# Designing a minibinder against Penicillium mitochondrial zinc maintenance protein 1

The target is mitochondrial zinc maintenance protein 1 from Penicillium.

Target sequence: MKFLASSSNLLFRYTSESVIPPVAQRYLGSPVHPIRPKIAYMYQHRDPNILWWRVSVSHLNQFNRTIRSWCARRARIAFQEALRRQGYDKLGRPICPPSLMEKQALLGSFDITIRPSCVHQSFEAVQKDADFLLQGILKQRERRAERAKYKGRPS

Starting binder: DEDKEYDKAMAKLIAFMKAQGLSDKQQEEHLETFDDWMNEFGPGMGMSVDEIKEMTLEYIKASLQ

Predicted complex (target, then binder):
Amino acid sequence: MKFLASSSNLLFRYTSESVIPPVAQRYLGSPVHPIRPKIAYMYQHRDPNILWWRVSVSHLNQFNRTIRSWCARRARIAFQEALRRQGYDKLGRPICPPSLMEKQALLGSFDITIRPSCVHQSFEAVQKDADFLLQGILKQRERRAERAKYKGRPS
Amino acid sequence: DEDKEYDKAMAKLIAFMKAQGLSDKQQEEHLETFDDWMNEFGPGMGMSVDEIKEMTLEYIKASLQ
């Protein structure tokens, strides 16, 4: 089950399944790589009850490393704040008091792809996009869950 | 404060690589690796900047063998 939302600056992809990122898959597929045992250990002991998320700079190869790193940092901050504004901590766990409201953790895998226009944007513009895109994905997810409920009922 | 931790990690990585006599190109390649790890699985699975720096140091040390 996959969800997509985009703006001129960012592309968000979400799936409810746990996904091992491409960089980690490269290390796990390289039997002689010196870091492979550590990467394998990390994924073997991964907490299955948190949101796993990554930032991709694959669309920014025309820029130097310092610019890519700066864009990635801004995107990480904006995404974590967007999560908080939706009632989640940085790992998708509910922040709200459990006694007042039953809120399920946001689980699975989230991919934040940074588009080239992001280089020229203020932090506030990047934050606004992150907030809007996350909200859109959560609404899409809610709508699909509602449709699944009705599919099993007599009409 | 991720900015301060990132800057400290970068400074330590660069100092180590300079002490080992790595070229500017070799240093840049390892810094690229560090940034890839920061993006791909560090913060998004709860790892600290310092943990990712230590992984990078281990990789650099292994590459010198």

All structures and outcomes here are computed from models of the interface rather than measured.

## Mutant 1: F41S

F41S is predicted to leave binding about the same, so the starting design remains the baseline. Phe41, in the binder's second helix, rests against the target's Ala24, Ile39 and Met42. Serine gives up that hydrophobic contact but hydrogen bonds to target Tyr43, while binder Asp36 and Trp37 gain contact with target Val23. These gains may offset the missing ring and the loss of some other contacts nearby.

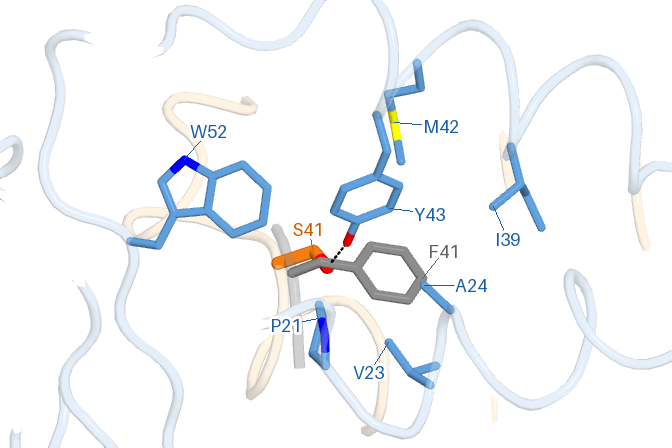
F41S near target Ala24, Ile39, Met42 and Tyr43, with the old side chain gray, the new one orange and target residues blue. Dashes in these pictures mark polar contacts in a single prediction; the text follows the consensus of the predictions, so the two can differ.

## Mutant 2: D3N/M10E/D24K

D3N/M10E/D24K is predicted to strengthen binding and becomes the baseline. In the binder's first helix, Asp3 only grazes target Arg73, whereas asparagine hydrogen bonds to it. Glu10 turns methionine's marginal contact with target Arg65 into a salt bridge, and binder Tyr6 gains a hydrogen bond to the same arginine. Position 24, in the second helix, has no lasting target contact either way. Better polar pairing with the arginines is a plausible explanation, though the credit belongs to the set.

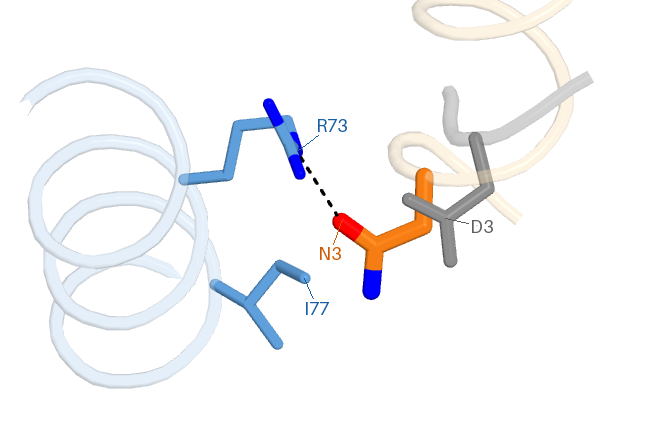
D3N beside target Arg73 and Ile77.

## Mutant 3: F41Y/G44V/M45W

With F41Y/G44V/M45W, predicted binding weakens, and the baseline stays. All three sit in the second helix. Tyr41 keeps most of phenylalanine's contacts but loses target Met42, and Trp45 touches the same target residues as methionine did: Met42, Tyr43 and Arg46. Val44 lies against target Tyr43 and Trp52, but glycine's backbone hydrogen bond to the target strand at Trp53 disappears. That lost pairing is a reasonable suspect, although this mutant cannot single it out.

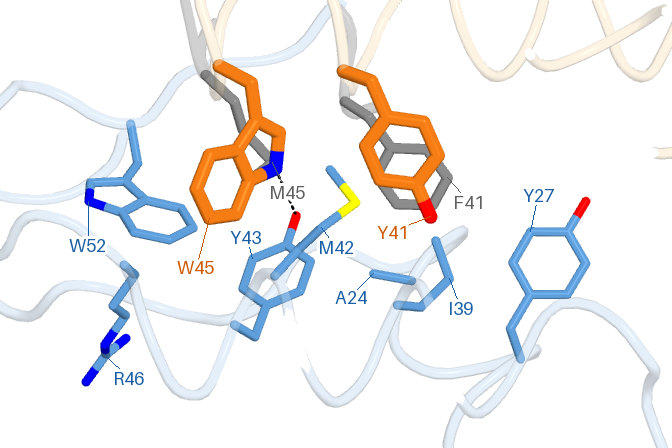
F41Y and M45W among target Ala24, Ile39, Met42, Tyr43 and Arg46.

## Mutant 4: K8A

K8A is predicted to strengthen binding, so it joins the baseline. Neither lysine nor alanine at this first-helix position keeps up any contact with the target, and the contacts don't explain the gain. Alanine may stabilize the helix, or removing a positive charge may help against an arginine-rich surface, but both ideas are inferences.

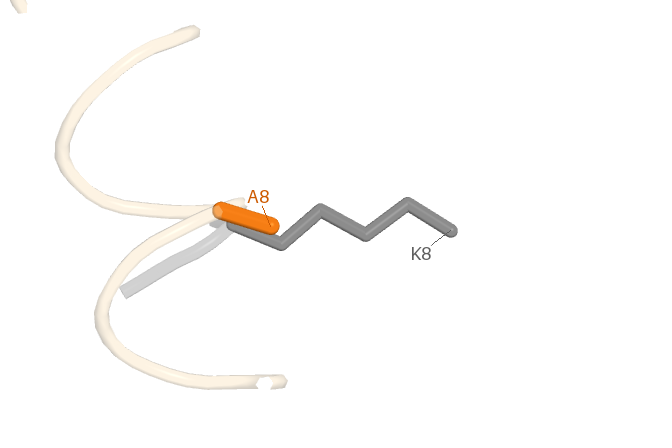
K8A, with no target residue close enough to be drawn.

## Mutant 5: D7F/H30F/W37F

Predicted binding is essentially unchanged by D7F/H30F/W37F, and the changes are not kept. Phe7, in the first helix, reaches target Arg73, which aspartate did not hold. In the second helix, position 30 still has no stable target contact. Phe37 stays against target Tyr27 but loses tryptophan's hydrogen bond to it, having no ring NH, along with the contact to target Ile35. Binder Tyr59 picks up Ile35 instead, so gains and losses may roughly cancel.

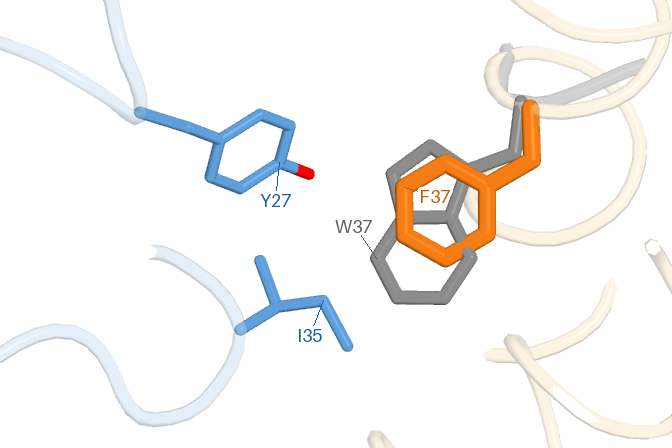
W37F next to target Tyr27 and Ile35.

## Mutant 6: Y6W/M38E/E58R

Y6W/M38E/E58R is predicted to weaken binding and is set aside. Trp6 still leans on target Arg73, but tyrosine's hydrogen bonds to target Arg65 and Ser69 are gone. In the second helix, Glu38 keeps methionine's contact with target Arg76 and adds salt bridges to Arg73 and Arg76. Meanwhile, binder Glu2 and Asn3 lose their bonds to those arginines, so the new acid may simply be competing for occupied partners. Position 58, in the third helix, has no consistent contact before or after.

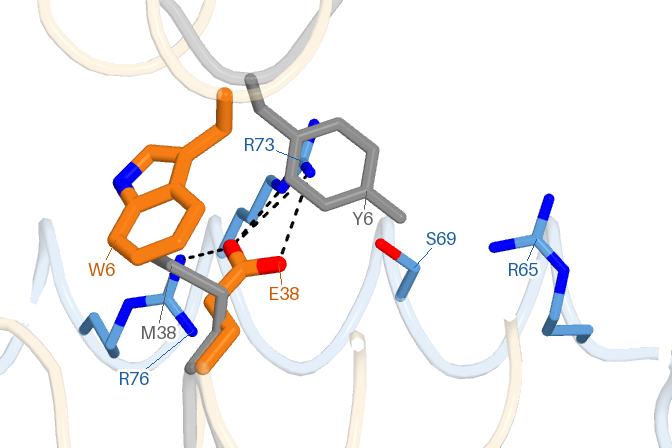
Y6W and M38E with target Arg65, Ser69, Arg73 and Arg76.

## Mutant 7: E2D/M55Q/E58Q

The model predicts weaker binding for E2D/M55Q/E58Q, which leaves the baseline in place. Aspartate is one carbon shorter than glutamate, and at the start of the first helix it hardly reaches target Arg76, losing Glu2's salt bridge. In the third helix, Met55 lies against target Lys38 and Met42, while the more polar glutamine keeps only Lys38. Gln58, like the glutamate, has no regular partner. Shorter reach and reduced hydrophobic contact could both contribute.

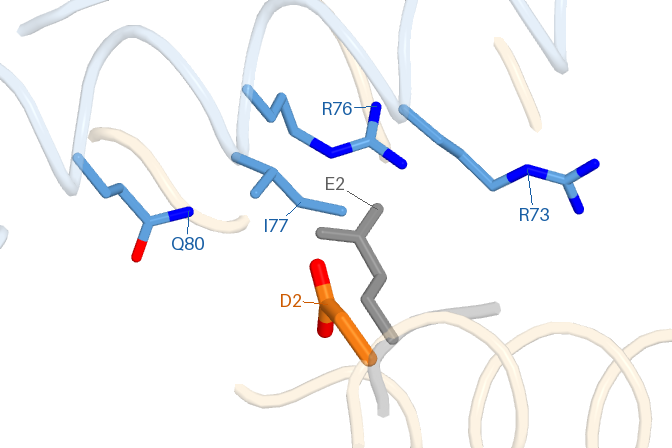
E2D near target Arg73, Arg76, Ile77 and Gln80.

## Mutant 8: N3D/Q20N/P43G

N3D/Q20N/P43G lowers predicted binding strength and is not carried forward. Asp3 swaps asparagine's hydrogen bond to target Arg73 for a salt bridge, and position 20 in the first helix remains without a firm contact. Binder Pro43, in the second helix, sits against target Trp53 and Arg76, which glycine only brushes. Losing proline's ring removes both contact surface and backbone rigidity, a plausible cost, though the other changes could share the blame.

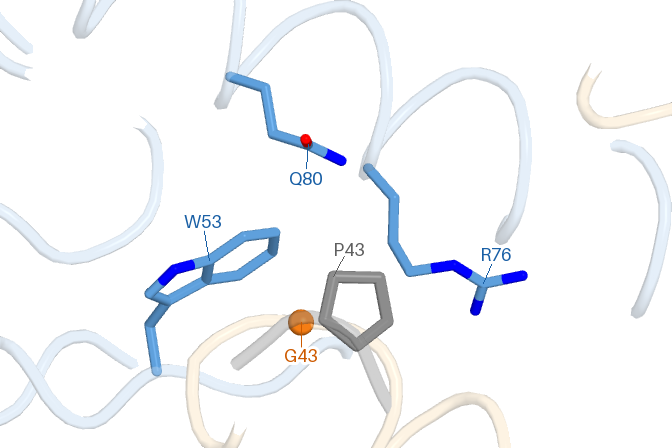
P43G beside target Trp53, Arg76 and Gln80.

## Mutant 9: N3T

N3T makes no appreciable difference to predicted binding, so the baseline keeps Asn3. Threonine loses the hydrogen bond to target Arg73 and only skims Arg73 and Ile77. That bond therefore looks dispensable, which is a reason not to credit it alone for the gain in mutant 2.

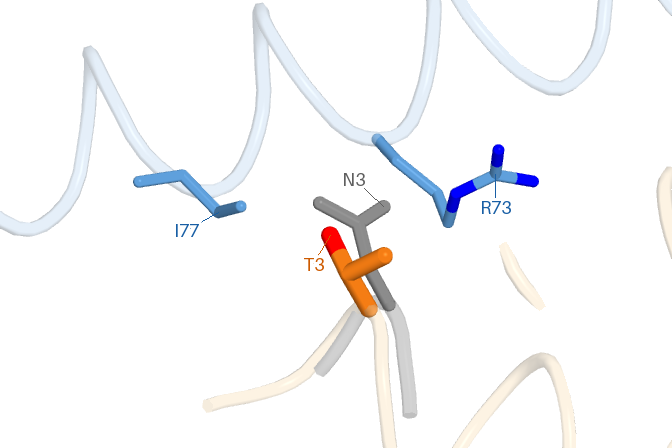
N3T alongside target Arg73 and Ile77.

## Mutant 10: E32M/P43W/G44W

E32M/P43W/G44W is predicted to weaken binding sharply and is discarded. Within the second helix, Met32 still touches target Arg65 but cannot form glutamate's salt bridge with Arg68. Trp43 contacts target Arg76 and Gln80, leaving proline's place against Trp53. Trp44 lies on target Trp52 and Trp53 and hydrogen bonds to the latter's backbone, yet glycine's own backbone bonds to Arg46 and Trp53 are lost. Binder Asn3 and Tyr6 also lose hydrogen bonds, suggesting that the bulky rings may shift the whole binder.

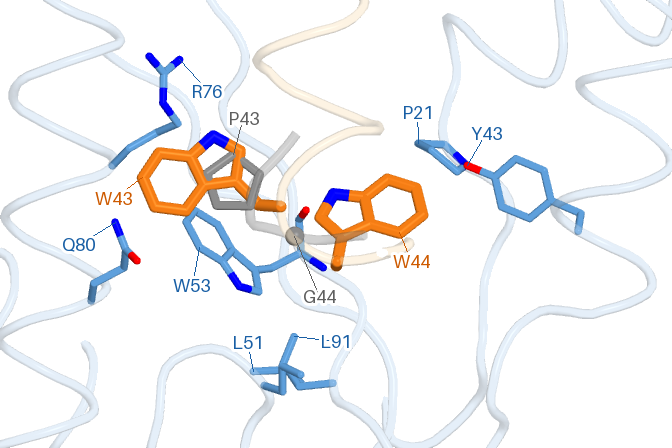
P43W and G44W among target Tyr43, Trp53, Arg76 and Gln80.

## Mutant 11: M55R

M55R alone is predicted to weaken binding, so methionine stays. Arginine keeps the contact with target Met42 but loses the one with Lys38, and binder Met45 also comes away from Met42. A positive charge beside a lysine is probably unwelcome. Taken with the glutamine in mutant 7, this suggests that the position prefers a flexible, nonpolar side chain.

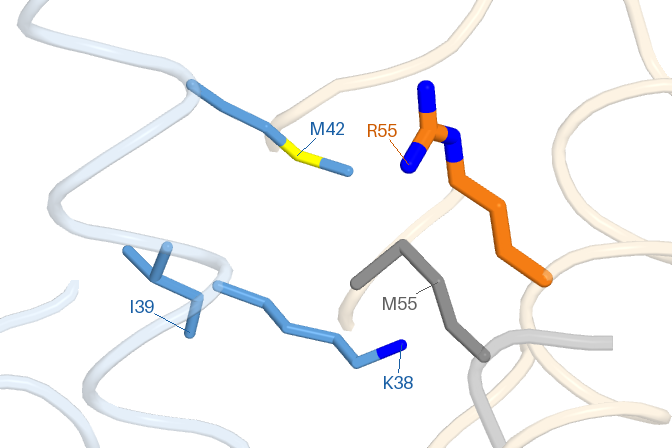
M55R near target Lys38, Ile39 and Met42.

## Mutant 12: E28W

A large drop in predicted binding follows from E28W, and the baseline holds. Glu28, in the second helix, forms a salt bridge with target Arg65. Tryptophan can lie against that arginine but cannot balance its charge. Hydrogen bonds from binder Asn3, Asp35 and Glu40 vanish too, so the effect spreads along the interface. Since this is a single change, it is good evidence that an acid suits the position far better than a large aromatic.

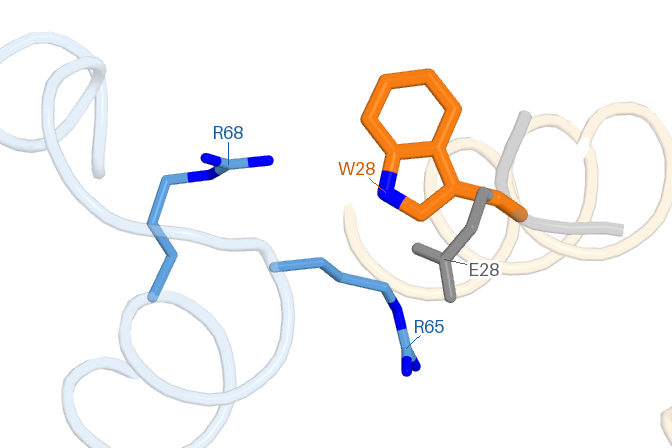
E28W with target Arg65 and Arg68.

## Mutant 13: E10R/F41K/G44S

E10R/F41K/G44S is predicted to weaken binding severely and is dropped. The model cannot place this binder reliably, so its new contacts are unknown. In the baseline, Glu10 pairs with target Arg65, Phe41 covers the patch around target Ile39 and Met42, and Gly44 bonds through its backbone to target Arg46 and Trp53. Charge repulsion, a lysine in a hydrophobic site and the loss of glycine are all possible causes.

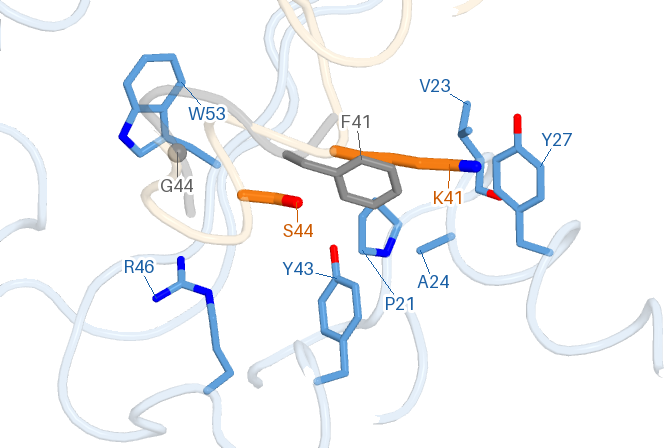
F41K and G44S laid onto the earlier design's pose, near target Ala24, Tyr43, Arg46 and Trp53.

## Mutant 14: W37R/N39A/E40D

For W37R/N39A/E40D, the prediction is weaker binding, and the baseline is retained. Two of these second-helix changes preserve their contacts. Arg37 still meets target Tyr27 and Ile35, while Asp40 keeps the salt bridge to target Arg54, the contacts with Pro21 and Val23, and the hydrogen bonds to the Val23 and Ala24 backbone. Ala39, however, loses asparagine's hydrogen bond to target Arg76 and its backbone pairing with Val55. That is the most visible loss, but N39A is not tested alone.

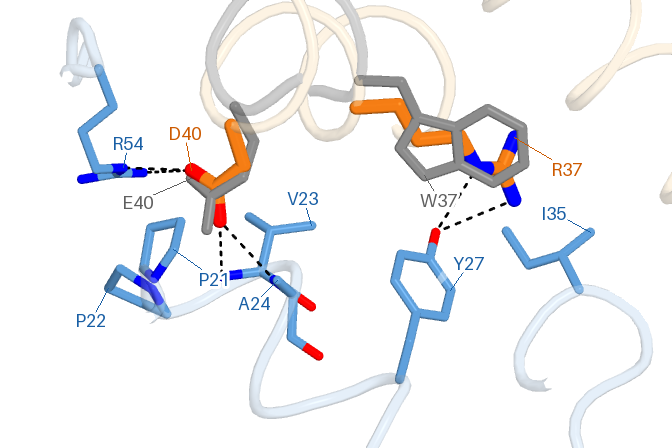
W37R and E40D with target Pro21, Val23, Ala24, Tyr27, Ile35 and Arg54.

## Mutant 15: E2D/D35Q/G44W

E2D/D35Q/G44W is predicted to bind much more weakly and is not adopted. Asp2 pairs with target Lys90 in place of Arg76. In the second helix, neutral Gln35 merely touches target Ser69, giving up aspartate's hydrogen bond to it and the salt bridge with Arg65. Trp44 rests on target Trp53 and Arg76 without glycine's backbone bonds. Polar anchors are disturbed at separate sites, and their costs may add up.

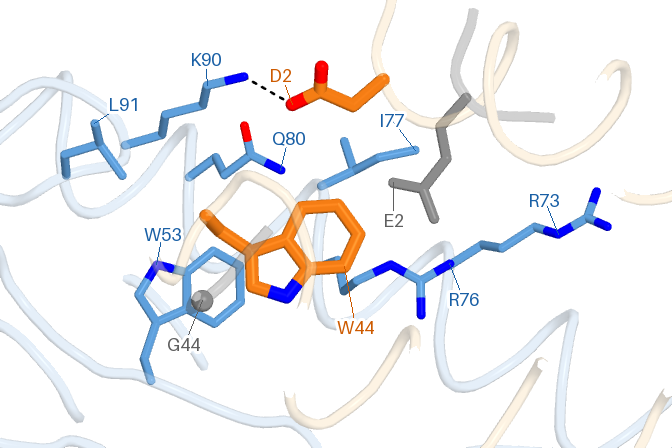
E2D and G44W near target Trp53, Arg76, Gln80 and Lys90.

## Mutant 16: P43Y

On its own, P43Y is predicted to weaken binding, so proline is kept. The tyrosine touches target Gln80 instead of Trp53 and Arg76, and binder Met45 loses target Met42. Glycine, tryptophan and tyrosine at this position all give up close contact with Trp53, which suggests that proline's compact ring fits here particularly well.

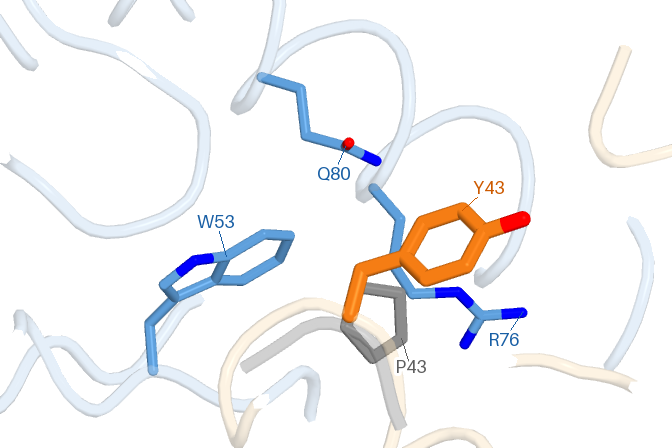
P43Y next to target Trp53, Arg76 and Gln80.

## Mutant 17: G44F

Predicted binding falls with G44F, and the baseline keeps glycine. Phenylalanine makes broad contact with target Pro21, Tyr43, Arg46, Trp52 and Trp53, but the backbone hydrogen bonds to Arg46 and Trp53 disappear. This single change supports the suspicion raised by the combined mutants: having no side chain probably lets the binder's backbone approach the target strand, and added hydrophobic surface does not make up for losing that fit.

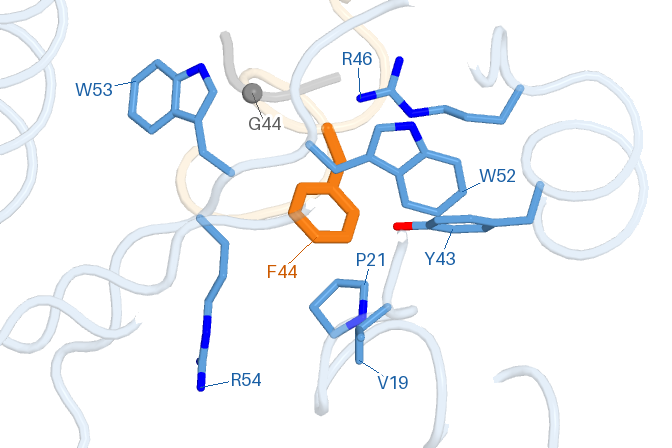
G44F among target Pro21, Tyr43, Arg46, Trp52 and Trp53.

## Mutant 18: E58N

E58N is predicted to have little effect on binding and is not taken up. Neither residue holds a persistent target contact here. Glu58 forms a salt bridge with target Lys38 in the starting design and some mutants, but not in the baseline, so that pairing appears optional.

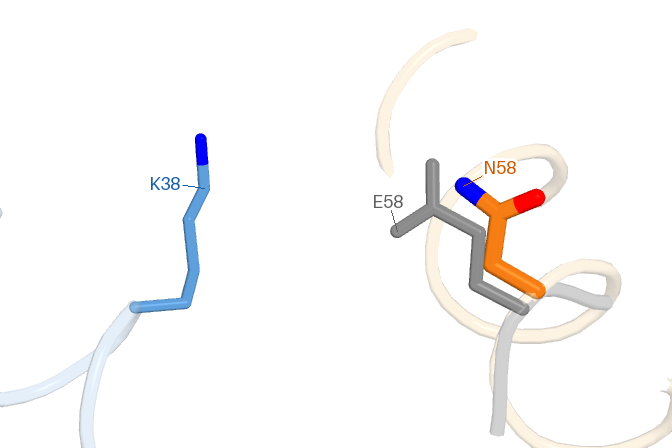
E58N near target Lys38.

## What the predictions favor

The best design combines mutants 2 and 4, giving D3N/K8A/M10E/D24K. It is predicted to bind much more strongly than the start, with a confidently modelled interface.

Final binder: DENKEYDAAEAKLIAFMKAQGLSKKQQEEHLETFDDWMNEFGPGMGMSVDEIKEMTLEYIKASLQ

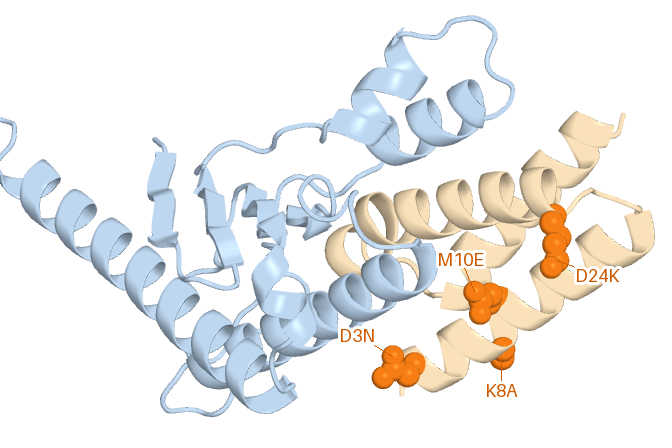
The whole final complex, with the target pale blue, the binder pale orange and side chains that differ from the start as orange spheres.

The predictions favor acidic and hydrogen-bonding groups facing the target's arginine-rich helix. Binder Glu10, Glu28 and Asp35 pair with Arg65, Glu32 with Arg68, and Glu2 with Arg76, while the Tyr6 hydroxyl bonds to Arg65 and Ser69. Glu28 has the clearest individual support. An extra acid may just displace an existing one.

Along the target strand from Trp53 to Val55, backbone fit seems to matter more than bulk. The models favor Pro43 and Gly44, each backed by a single change. They also support Asn39, though only through a combined mutant, and place an acid at position 40 against target Arg54.

On the target's hydrophobic patch, binder Trp37 covers Tyr27 and Ile35, while Phe41, Met45, Met47 and Met55 gather around Met42. Position 55 appears to want a nonpolar residue, whereas position 41 also accepts serine. Binder positions 3 and 58 tolerate small polar replacements, and alanine is favored over lysine at position 8, without touching the target.

The changes to avoid are large aromatics at binder positions 28, 43 and 44, arginine at 55 and, more tentatively, any side chain at 44 or the removal of acids that face Arg65.